# Fitting a nanobody to a YodC family protein

A surface of short strands and loops poses a problem of fit: a binder must cover exposed nonpolar side chains while leaving the backbone and polar groups between them with hydrogen-bond partners. Here that surface belongs to a YodC family protein from Enterobacteriaceae, and the binder is a nanobody. Nothing here is measured; all structures and outcomes are predictions.

Target sequence: MSNNSGGLRFKVGDIVYLVSGGPSMSVAEQVRDFKAERGWYYTGHYKCQWFSGKKLDHGVFPEESLTSTPPKP

Starting nanobody: QVQLVESGGGLVQAGGSLRLSCAASGFTSDDRYVHWYRQAPGKEREWVAAIDMDSGYTHYADSVKGRFTISRDNAKNTVYLQMNSLKPEDTAVYYCNVIEILEVHYARSYWGQGTQVTVSS

The two are predicted to dock like this:
Amino acid sequence: MSNNSGGLRFKVGDIVYLVSGGPSMSVAEQVRDFKAERGWYYTGHYKCQWFSGKKLDHGVFPEESLTSTPPKP
Amino acid sequence: QVQLVESGGGLVQAGGSLRLSCAASGFTSDDRYVHWYRQAPGKEREWVAAIDMDSGYTHYADSVKGRFTISRDNAKNTVYLQMNSLKPEDTAVYYCNVIEILEVHYARSYWGQGTQVTVSS
């Protein structure tokens, strides 16, 4: 669970964009981490995937870097 | 307009096989990618596989590599997911997700209604 105890802004399968620009990406994973005293929790980071030519590229981005609204090119 | 129909789900014993189909038509762009996702009861949706409709390049989640094969038949506007060596943990509703690229910075996403796959032990 991230600092947003009630929910995650993006879900697996959503189309998202970097606020700085770039290609349309699909959310592949809501990232979790482990703390011994708490167990697993969502970090507020998302693994996103996109096709770059013929390759499926990926990156892990914080929620604040992402938007569901396409930026202007 | 865009029509997207999944089929091929069902009940199968562990070790068995199923082939899912995603028939998708009505797009205005030929630049499309197709993903399969799945969602088991009580779990978050999980990405399974992807194919570039133009190049035919395929990609898989680690959990299904070597067991599942995604393919396409462009003449039929259909994507397949061949699922072999099925395990009870593959039990889920499987969703076809088509991403239509309109511009480098703009895509549309289309979802099927899902098809149930149940793998009994």

Numbering runs sequentially along each chain and follows no antibody scheme. At the outset, the nanobody's binding loops CDR1 and CDR2 gather around target F51, while CDR3 meets target I15, Y17, G22, S24 and P70. The framework adds contacts with target V12, G13, Q49 and L56. Each candidate edits the parent sequence, the best nanobody so far, and is compared with it.

## 1. A107F

In CDR3, A107 uses its backbone to hydrogen-bond with target Y17 and S24. With phenylalanine here, predicted binding is greatly reduced, and no reliable complex emerges. A backbone held so close to the target probably leaves too little room for a ring.

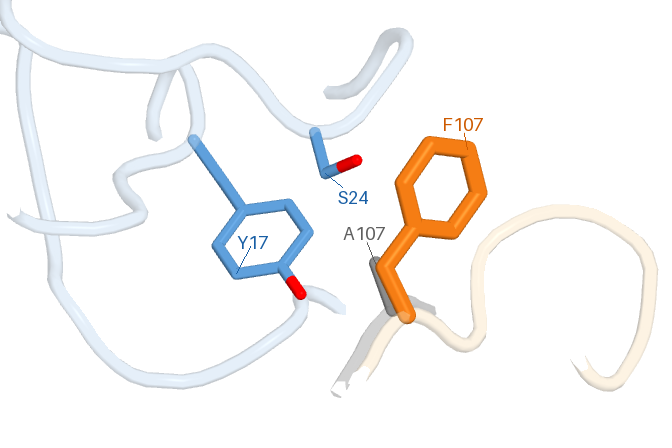
A107F beside target Y17 and S24, with the old side chain gray, the new one orange and target residues blue. The close-ups each come from a single predicted structure, whose polar contacts are dashed; only those that persist from model to model count as bonds in the text.

## 2. Y106P and S109K

Both edits fall in CDR3, where Y106 rests on target P70 and S109 on target I15. The candidate is far less likely to bind, by the model, and its placement is uncertain. Proline could distort the loop, or lysine could crowd a nonpolar contact with a charge.

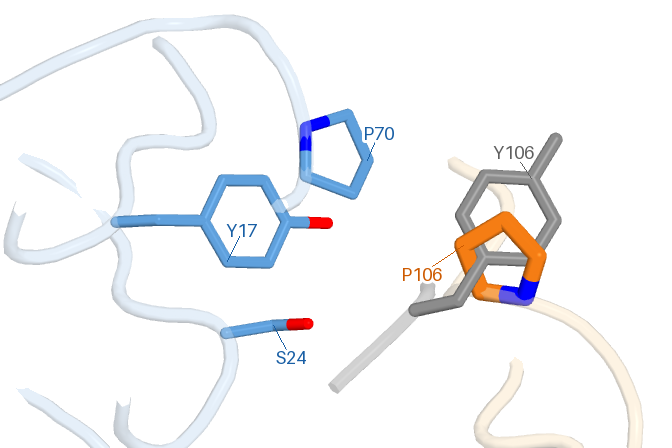
Y106P overlaid on the earlier pose, with target Y17, S24 and P70.

## 3. I51L

Binder I51, in CDR2, only grazes target F51. Changing it to leucine improves predicted binding, and the edit is carried forward. Leucine is just as peripheral, and binder A107 loses its backbone hydrogen bond to target S24, so the contacts do not explain the gain.

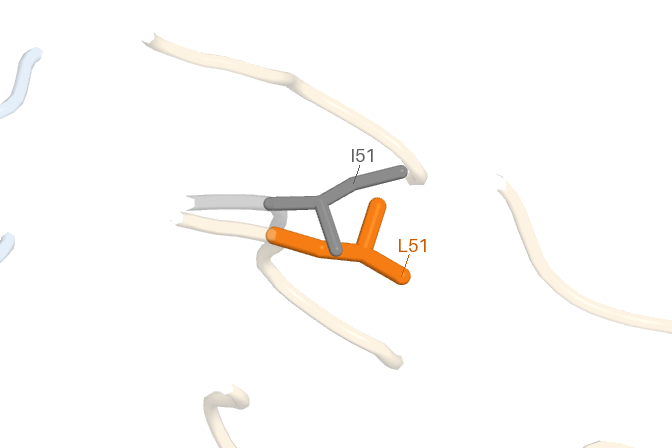
I51L, with no target residue near enough to draw.

## 4. V104Y

V104 in CDR3 brushes target P23 and S24. Tyrosine is predicted to be about neutral and is not kept. Its ring reaches target P73 and binder W47 gains contact with target A28, but binder H105 no longer packs against target G22. These changes may offset each other.

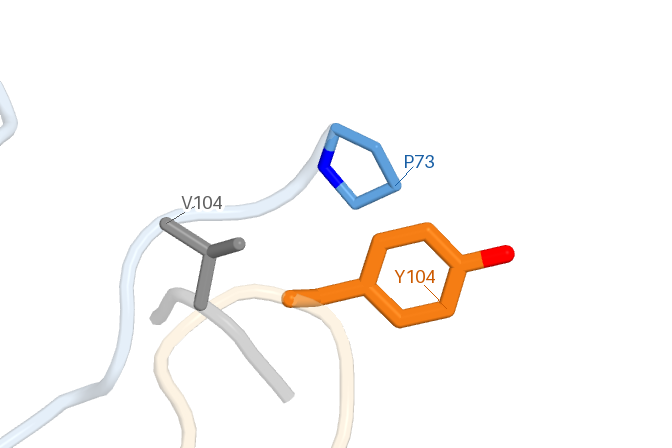
V104Y and target P73, with the old binder overlaid on the new pose.

## 5. Y33F and Y57R

Y33 in CDR1 lies against target F51, and Y57 in CDR2 against target K54. The modelled interaction gets much weaker, leaving no dependable structure. Arginine may be repelled by the target lysine, although the loss of the Y33 hydroxyl could also matter.

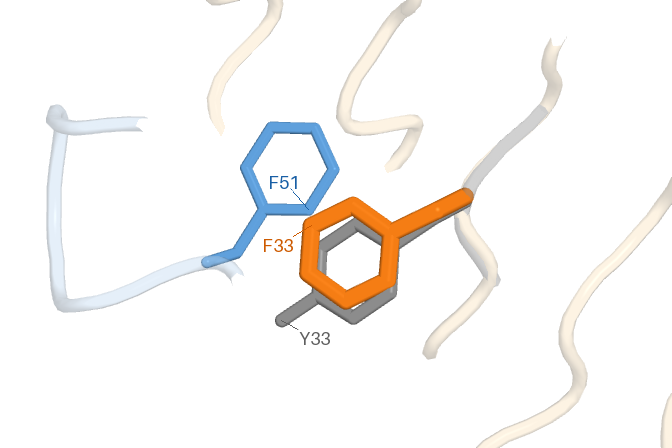
Y33F superimposed on the earlier pose, beside target F51.

## 6. Y57I

This edit replaces only the CDR2 tyrosine that lies along target K54. Predicted binding is weaker, so Y57 stays. Isoleucine still touches that lysine, which suggests that a flat ring suits its long side chain better than a branched aliphatic group does.

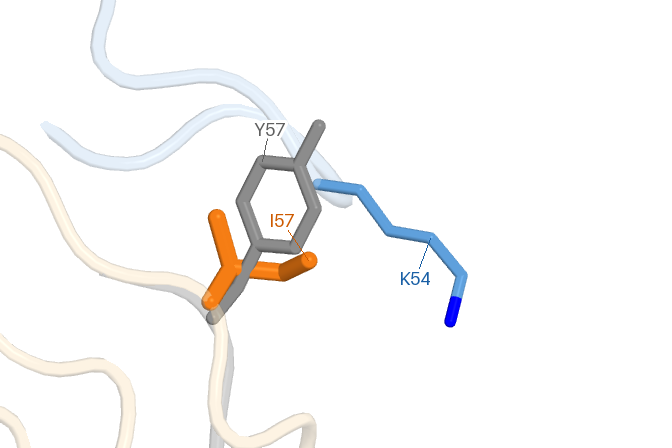
Y57I next to target K54.

## 7. L51F

Binder L51 makes only glancing contact with target F51. With phenylalanine in its place, predicted binding is essentially unchanged, and leucine is retained. The ring also stays at the margin of the interface, so its extra surface apparently goes unused.

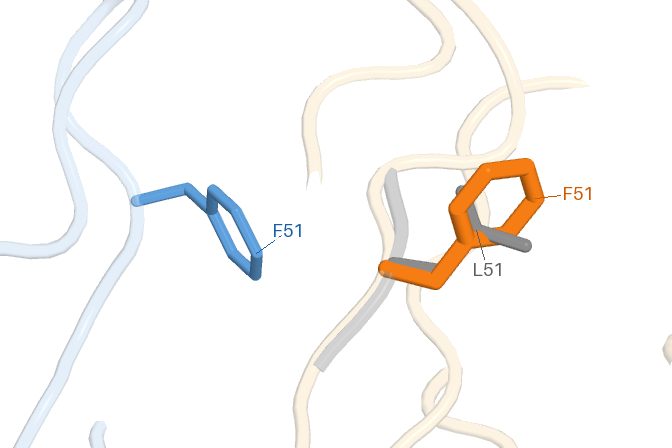
The binder edit L51F and the target's own F51.

## 8. L51H and S109R

L51 sits at the fringe of target F51, while S109 lies directly against target I15. The pair is predicted to be strongly deleterious, and the model cannot place the nanobody reliably. A bulky cation beside isoleucine is a plausible cause, but histidine may contribute.

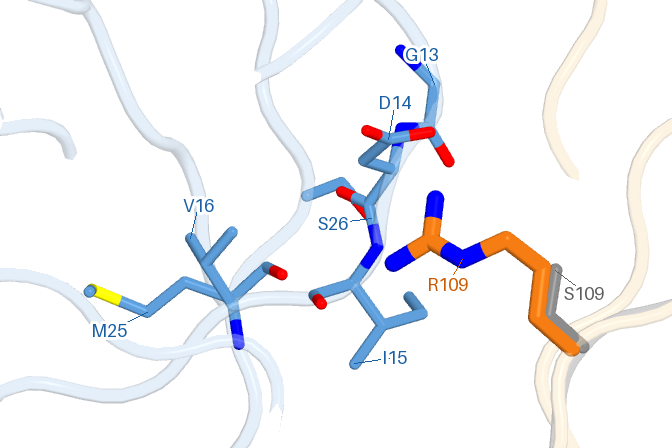
S109R overlaid on the earlier pose, among target residues including G13, I15 and S26.

## 9. Y33L

Y33 is part of the binder cluster around target F51. Leucine makes predicted binding much weaker, with no trustworthy contacts to inspect. Nonpolar character alone seems insufficient at this CDR1 position; shape or a polar tip may matter.

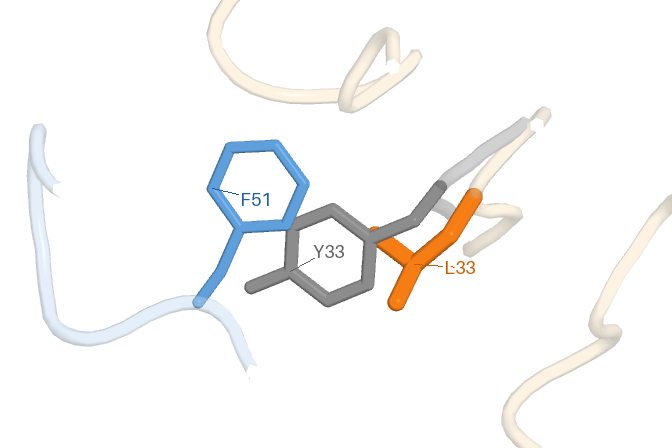
Y33L beside target F51.

## 10. I99V

At the base of CDR3, I99 meets target I15. The modelled interaction gets stronger with valine, which joins the parent sequence. V99 keeps the same contact with one carbon fewer, perhaps letting the surfaces settle together more easily.

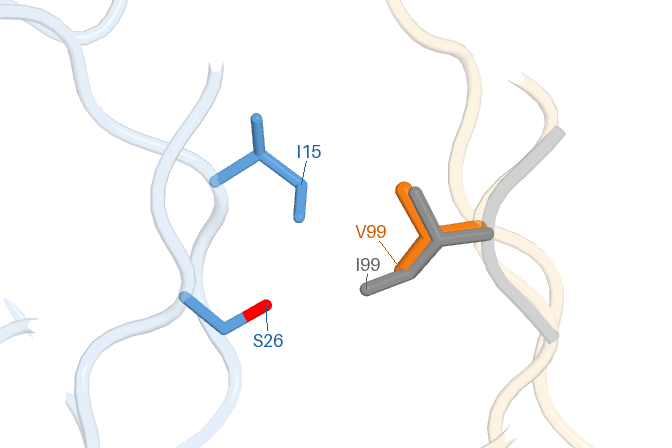
I99V with target I15 and S26.

## 11. L51K, Y106F and S109F

L51 skims target F51, Y106 contacts target P70, and S109 contacts target I15. Predicted binding is sharply reduced, and no convincing arrangement is found. Phenylalanine at 109 would suit isoleucine chemically but may be too large. Lysine at 51, a position that usually faces into the nanobody fold, is another suspect.

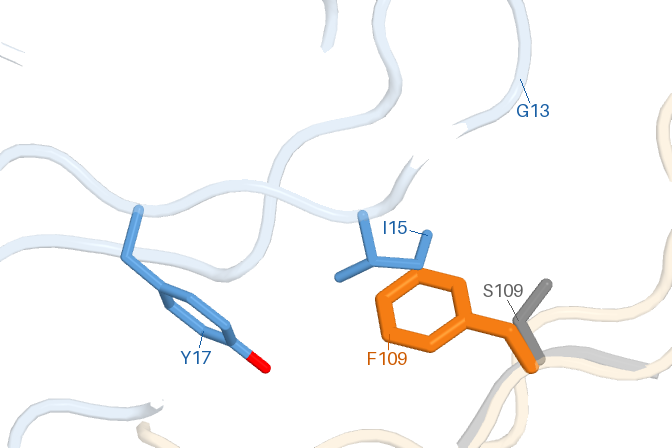
S109F placed on the earlier pose, with target G13, I15 and Y17.

## 12. D52Y and S109Y

D52 in CDR2 touches target F51, and S109 adjoins target I15. By the model, the candidate with both tyrosines is much less likely to bind, and its orientation is unresolved. Either ring could overfill a space that a short side chain already spans.

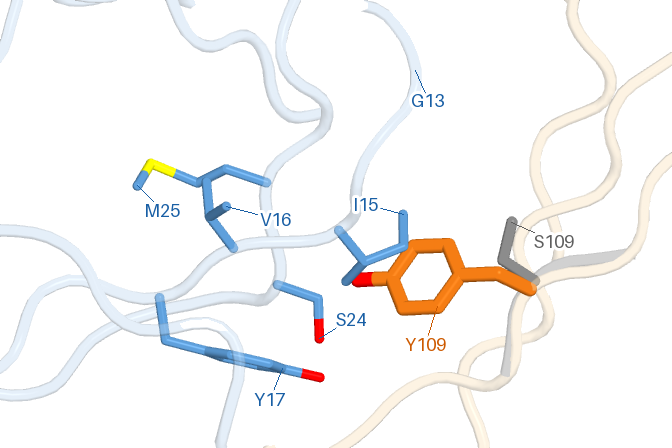
S109Y overlaid on the earlier pose, near target residues including I15, Y17 and S24.

## 13. Y33E, D52A and Y106R

Y33 and D52 both flank target F51, while Y106 leans on target P70. Predicted binding is stronger, and all three edits are carried forward. E33 and A52 still pack against target F51, whereas R106 only skims target Y17 and S24.

No edit can be credited alone. One possibility is that removing the charge at 52 makes a neighboring glutamate acceptable at 33, where it offers a nonpolar stem and, unlike leucine, a polar tip.

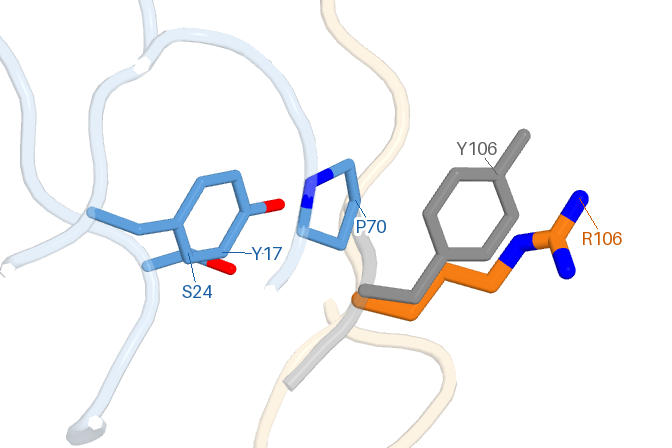
Y106R with target Y17, S24 and P70.

## 14. H59L, H105I and S109L

H59 in CDR2 contacts target F51, K55 and L56, and hydrogen-bonds to the backbone of the last. In CDR3, H105 bonds to the backbone of target G22, and S109 meets target I15. The modelled interaction gets far weaker, without a credible bound structure. Aliphatic side chains cannot replace either histidine's hydrogen bond, and leucine at 109 may add crowding.

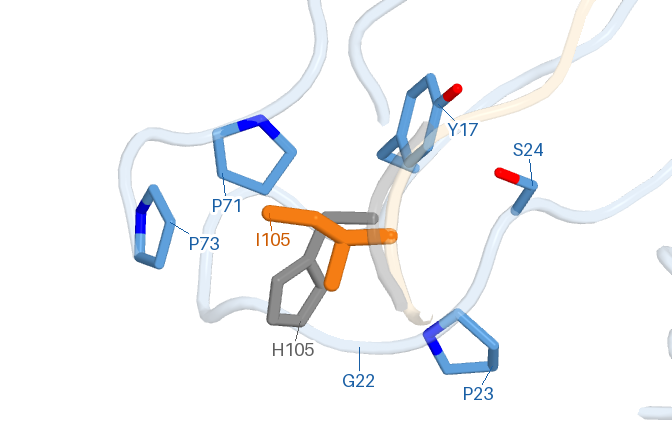
H105I superimposed on the earlier pose, with target residues including G22, P23 and S24.

## 15. R106H

R106 has only faint contact with target Y17 and S24. Histidine leaves predicted binding about unchanged, so arginine remains. H106 lightly touches those residues and target P70, and binder V104 gains a backbone-to-backbone hydrogen bond with target S24. So loosely engaged a position probably tolerates several side chains.

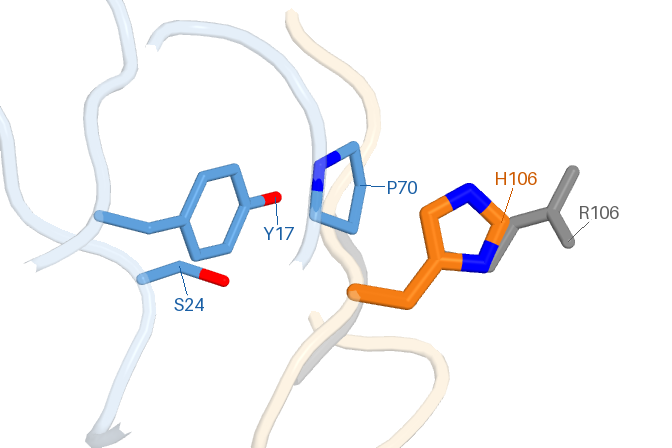
R106H near target Y17, S24 and P70.

## 16. S55Q and V104F

In the parent sequence, S55 of CDR2 has no persistent partner, and V104 grazes target G22, P23 and S24. Together the edits are predicted to be beneficial, and both are kept. F104 packs against target P73, while Q55 remains unengaged. Binder Y57 gains contact with target G53, and binder H59 adds a hydrogen bond to the backbone of target K54.

A ring against proline is an appealing explanation, but tyrosine makes that contact in candidate 4 without a net gain. An indirect effect of Q55 on CDR2 is also possible.

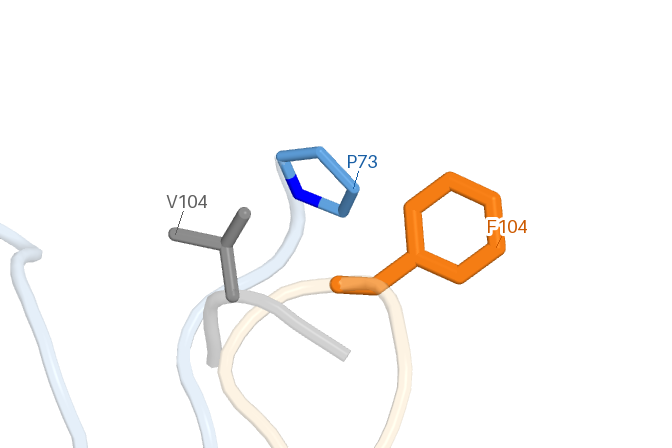
V104F and target P73, with the old binder laid over the new pose.

## 17. H35Y, L51Y and H59L

H35 in CDR1 just reaches target S26, and L51 just reaches target F51. H59 contacts target F51, K55 and L56, and bonds to the target backbone at K54 and L56. Predicted binding is greatly reduced.

Y35 now packs against target S26 and Y51 stays peripheral, but L59 retains only packing with target L56. Binder W47 loses target L56, and binder Y57 loses target G53. New hydrogen bonds from binder R45 and Y57 to the target backbone, at V12 and K54 respectively, do not compensate. Losing H59 is the likeliest cause, though it is not isolated.

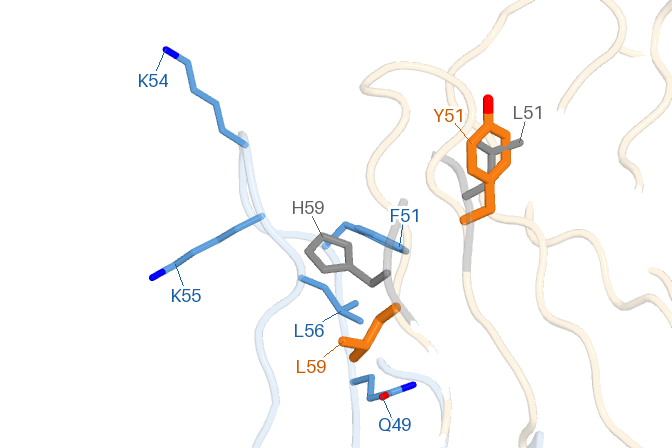
H59L and L51Y with target Q49, F51, K54, K55 and L56.

## 18. F104L, R106N and A107S

In the parent sequence, F104 rests on target P73, R106 now rests on target P70, and the A107 backbone bonds to target Y17. The candidate is less likely to bind, by the model, and is set aside.

N106 and S107 keep their positions' contacts and add hydrogen bonds to target Y17 and S24 respectively, and binder R45 bonds to the backbone of target V12. L104, however, scarcely reaches target P73. The new bonds may merely replace bonds to water, offering little in return for the lost packing.

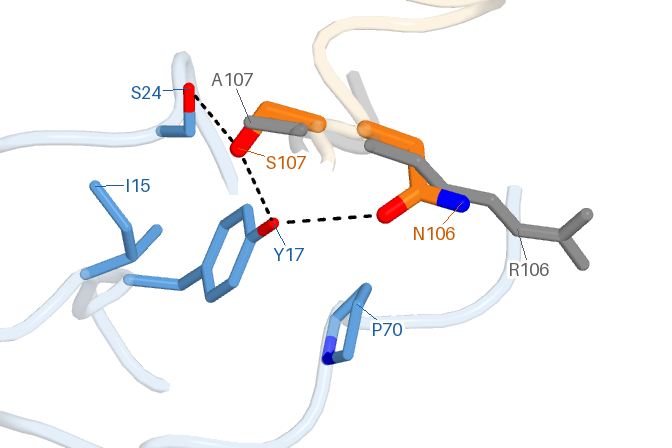
R106N and A107S with target I15, Y17, S24 and P70.

## 19. A50E, H59K and I101V

A50 in CDR2 sits against target F51, H59 bonds to the target backbone at K54 and L56, and I101 in CDR3 brushes target S24. The combination is predicted to be severely deleterious and yields no well-defined complex. Putting charges beside target F51 while removing the histidine probably disrupts that patch; the role of V101 is unknown.

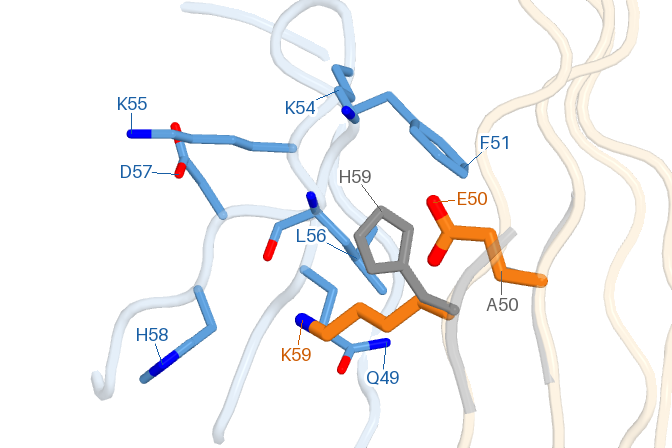
H59K and A50E overlaid on the earlier pose, with target residues including F51, K54 and L56.

## What this target wants from a binder

The best design is candidate 16, which carries Y33E, I51L, D52A, S55Q, I99V, V104F and Y106R. Its predicted binding is much stronger than that of the starting nanobody, and its interface is modelled with confidence.

Final sequence: QVQLVESGGGLVQAGGSLRLSCAASGFTSDDREVHWYRQAPGKEREWVAALAMDQGYTHYADSVKGRFTISRDNAKNTVYLQMNSLKPEDTAVYYCNVVEILEFHRARSYWGQGTQVTVSS

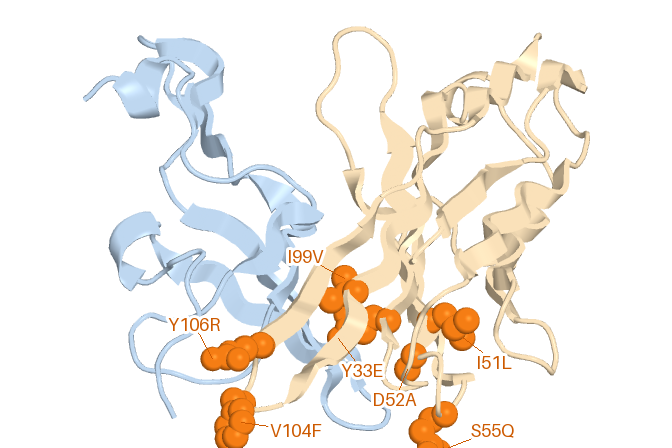
The final complex, with the target pale blue, the binder pale orange and side chains that differ from the start as orange spheres.

Around target F51, the predictions favor small binder residues at 50 and 52, with E33 accompanying A52, and leucine over isoleucine at 51. They favor tyrosine at 57 along target K54 and histidine at 59, which both packs and bonds to the target backbone. Framework Y37, E44, R45, W47 and W111 extend the interface, though no candidate tests them.

In CDR3, the predictions favor compact side chains near target I15 and Y17: V99, A107 and S109. There is room for an aromatic ring at 104 against target P73, and position 106 appears permissive.

The predictions argue against a large ring at 107 and against the lone edits Y33L and Y57I. Every candidate that enlarges S109 or replaces H59 also has much weaker predicted binding, although these changes always come with other edits. Overall, the model favors a close, uncrowded fit that preserves the bonds from H59 to the target backbone over simply adding bulk or hydrogen bonds.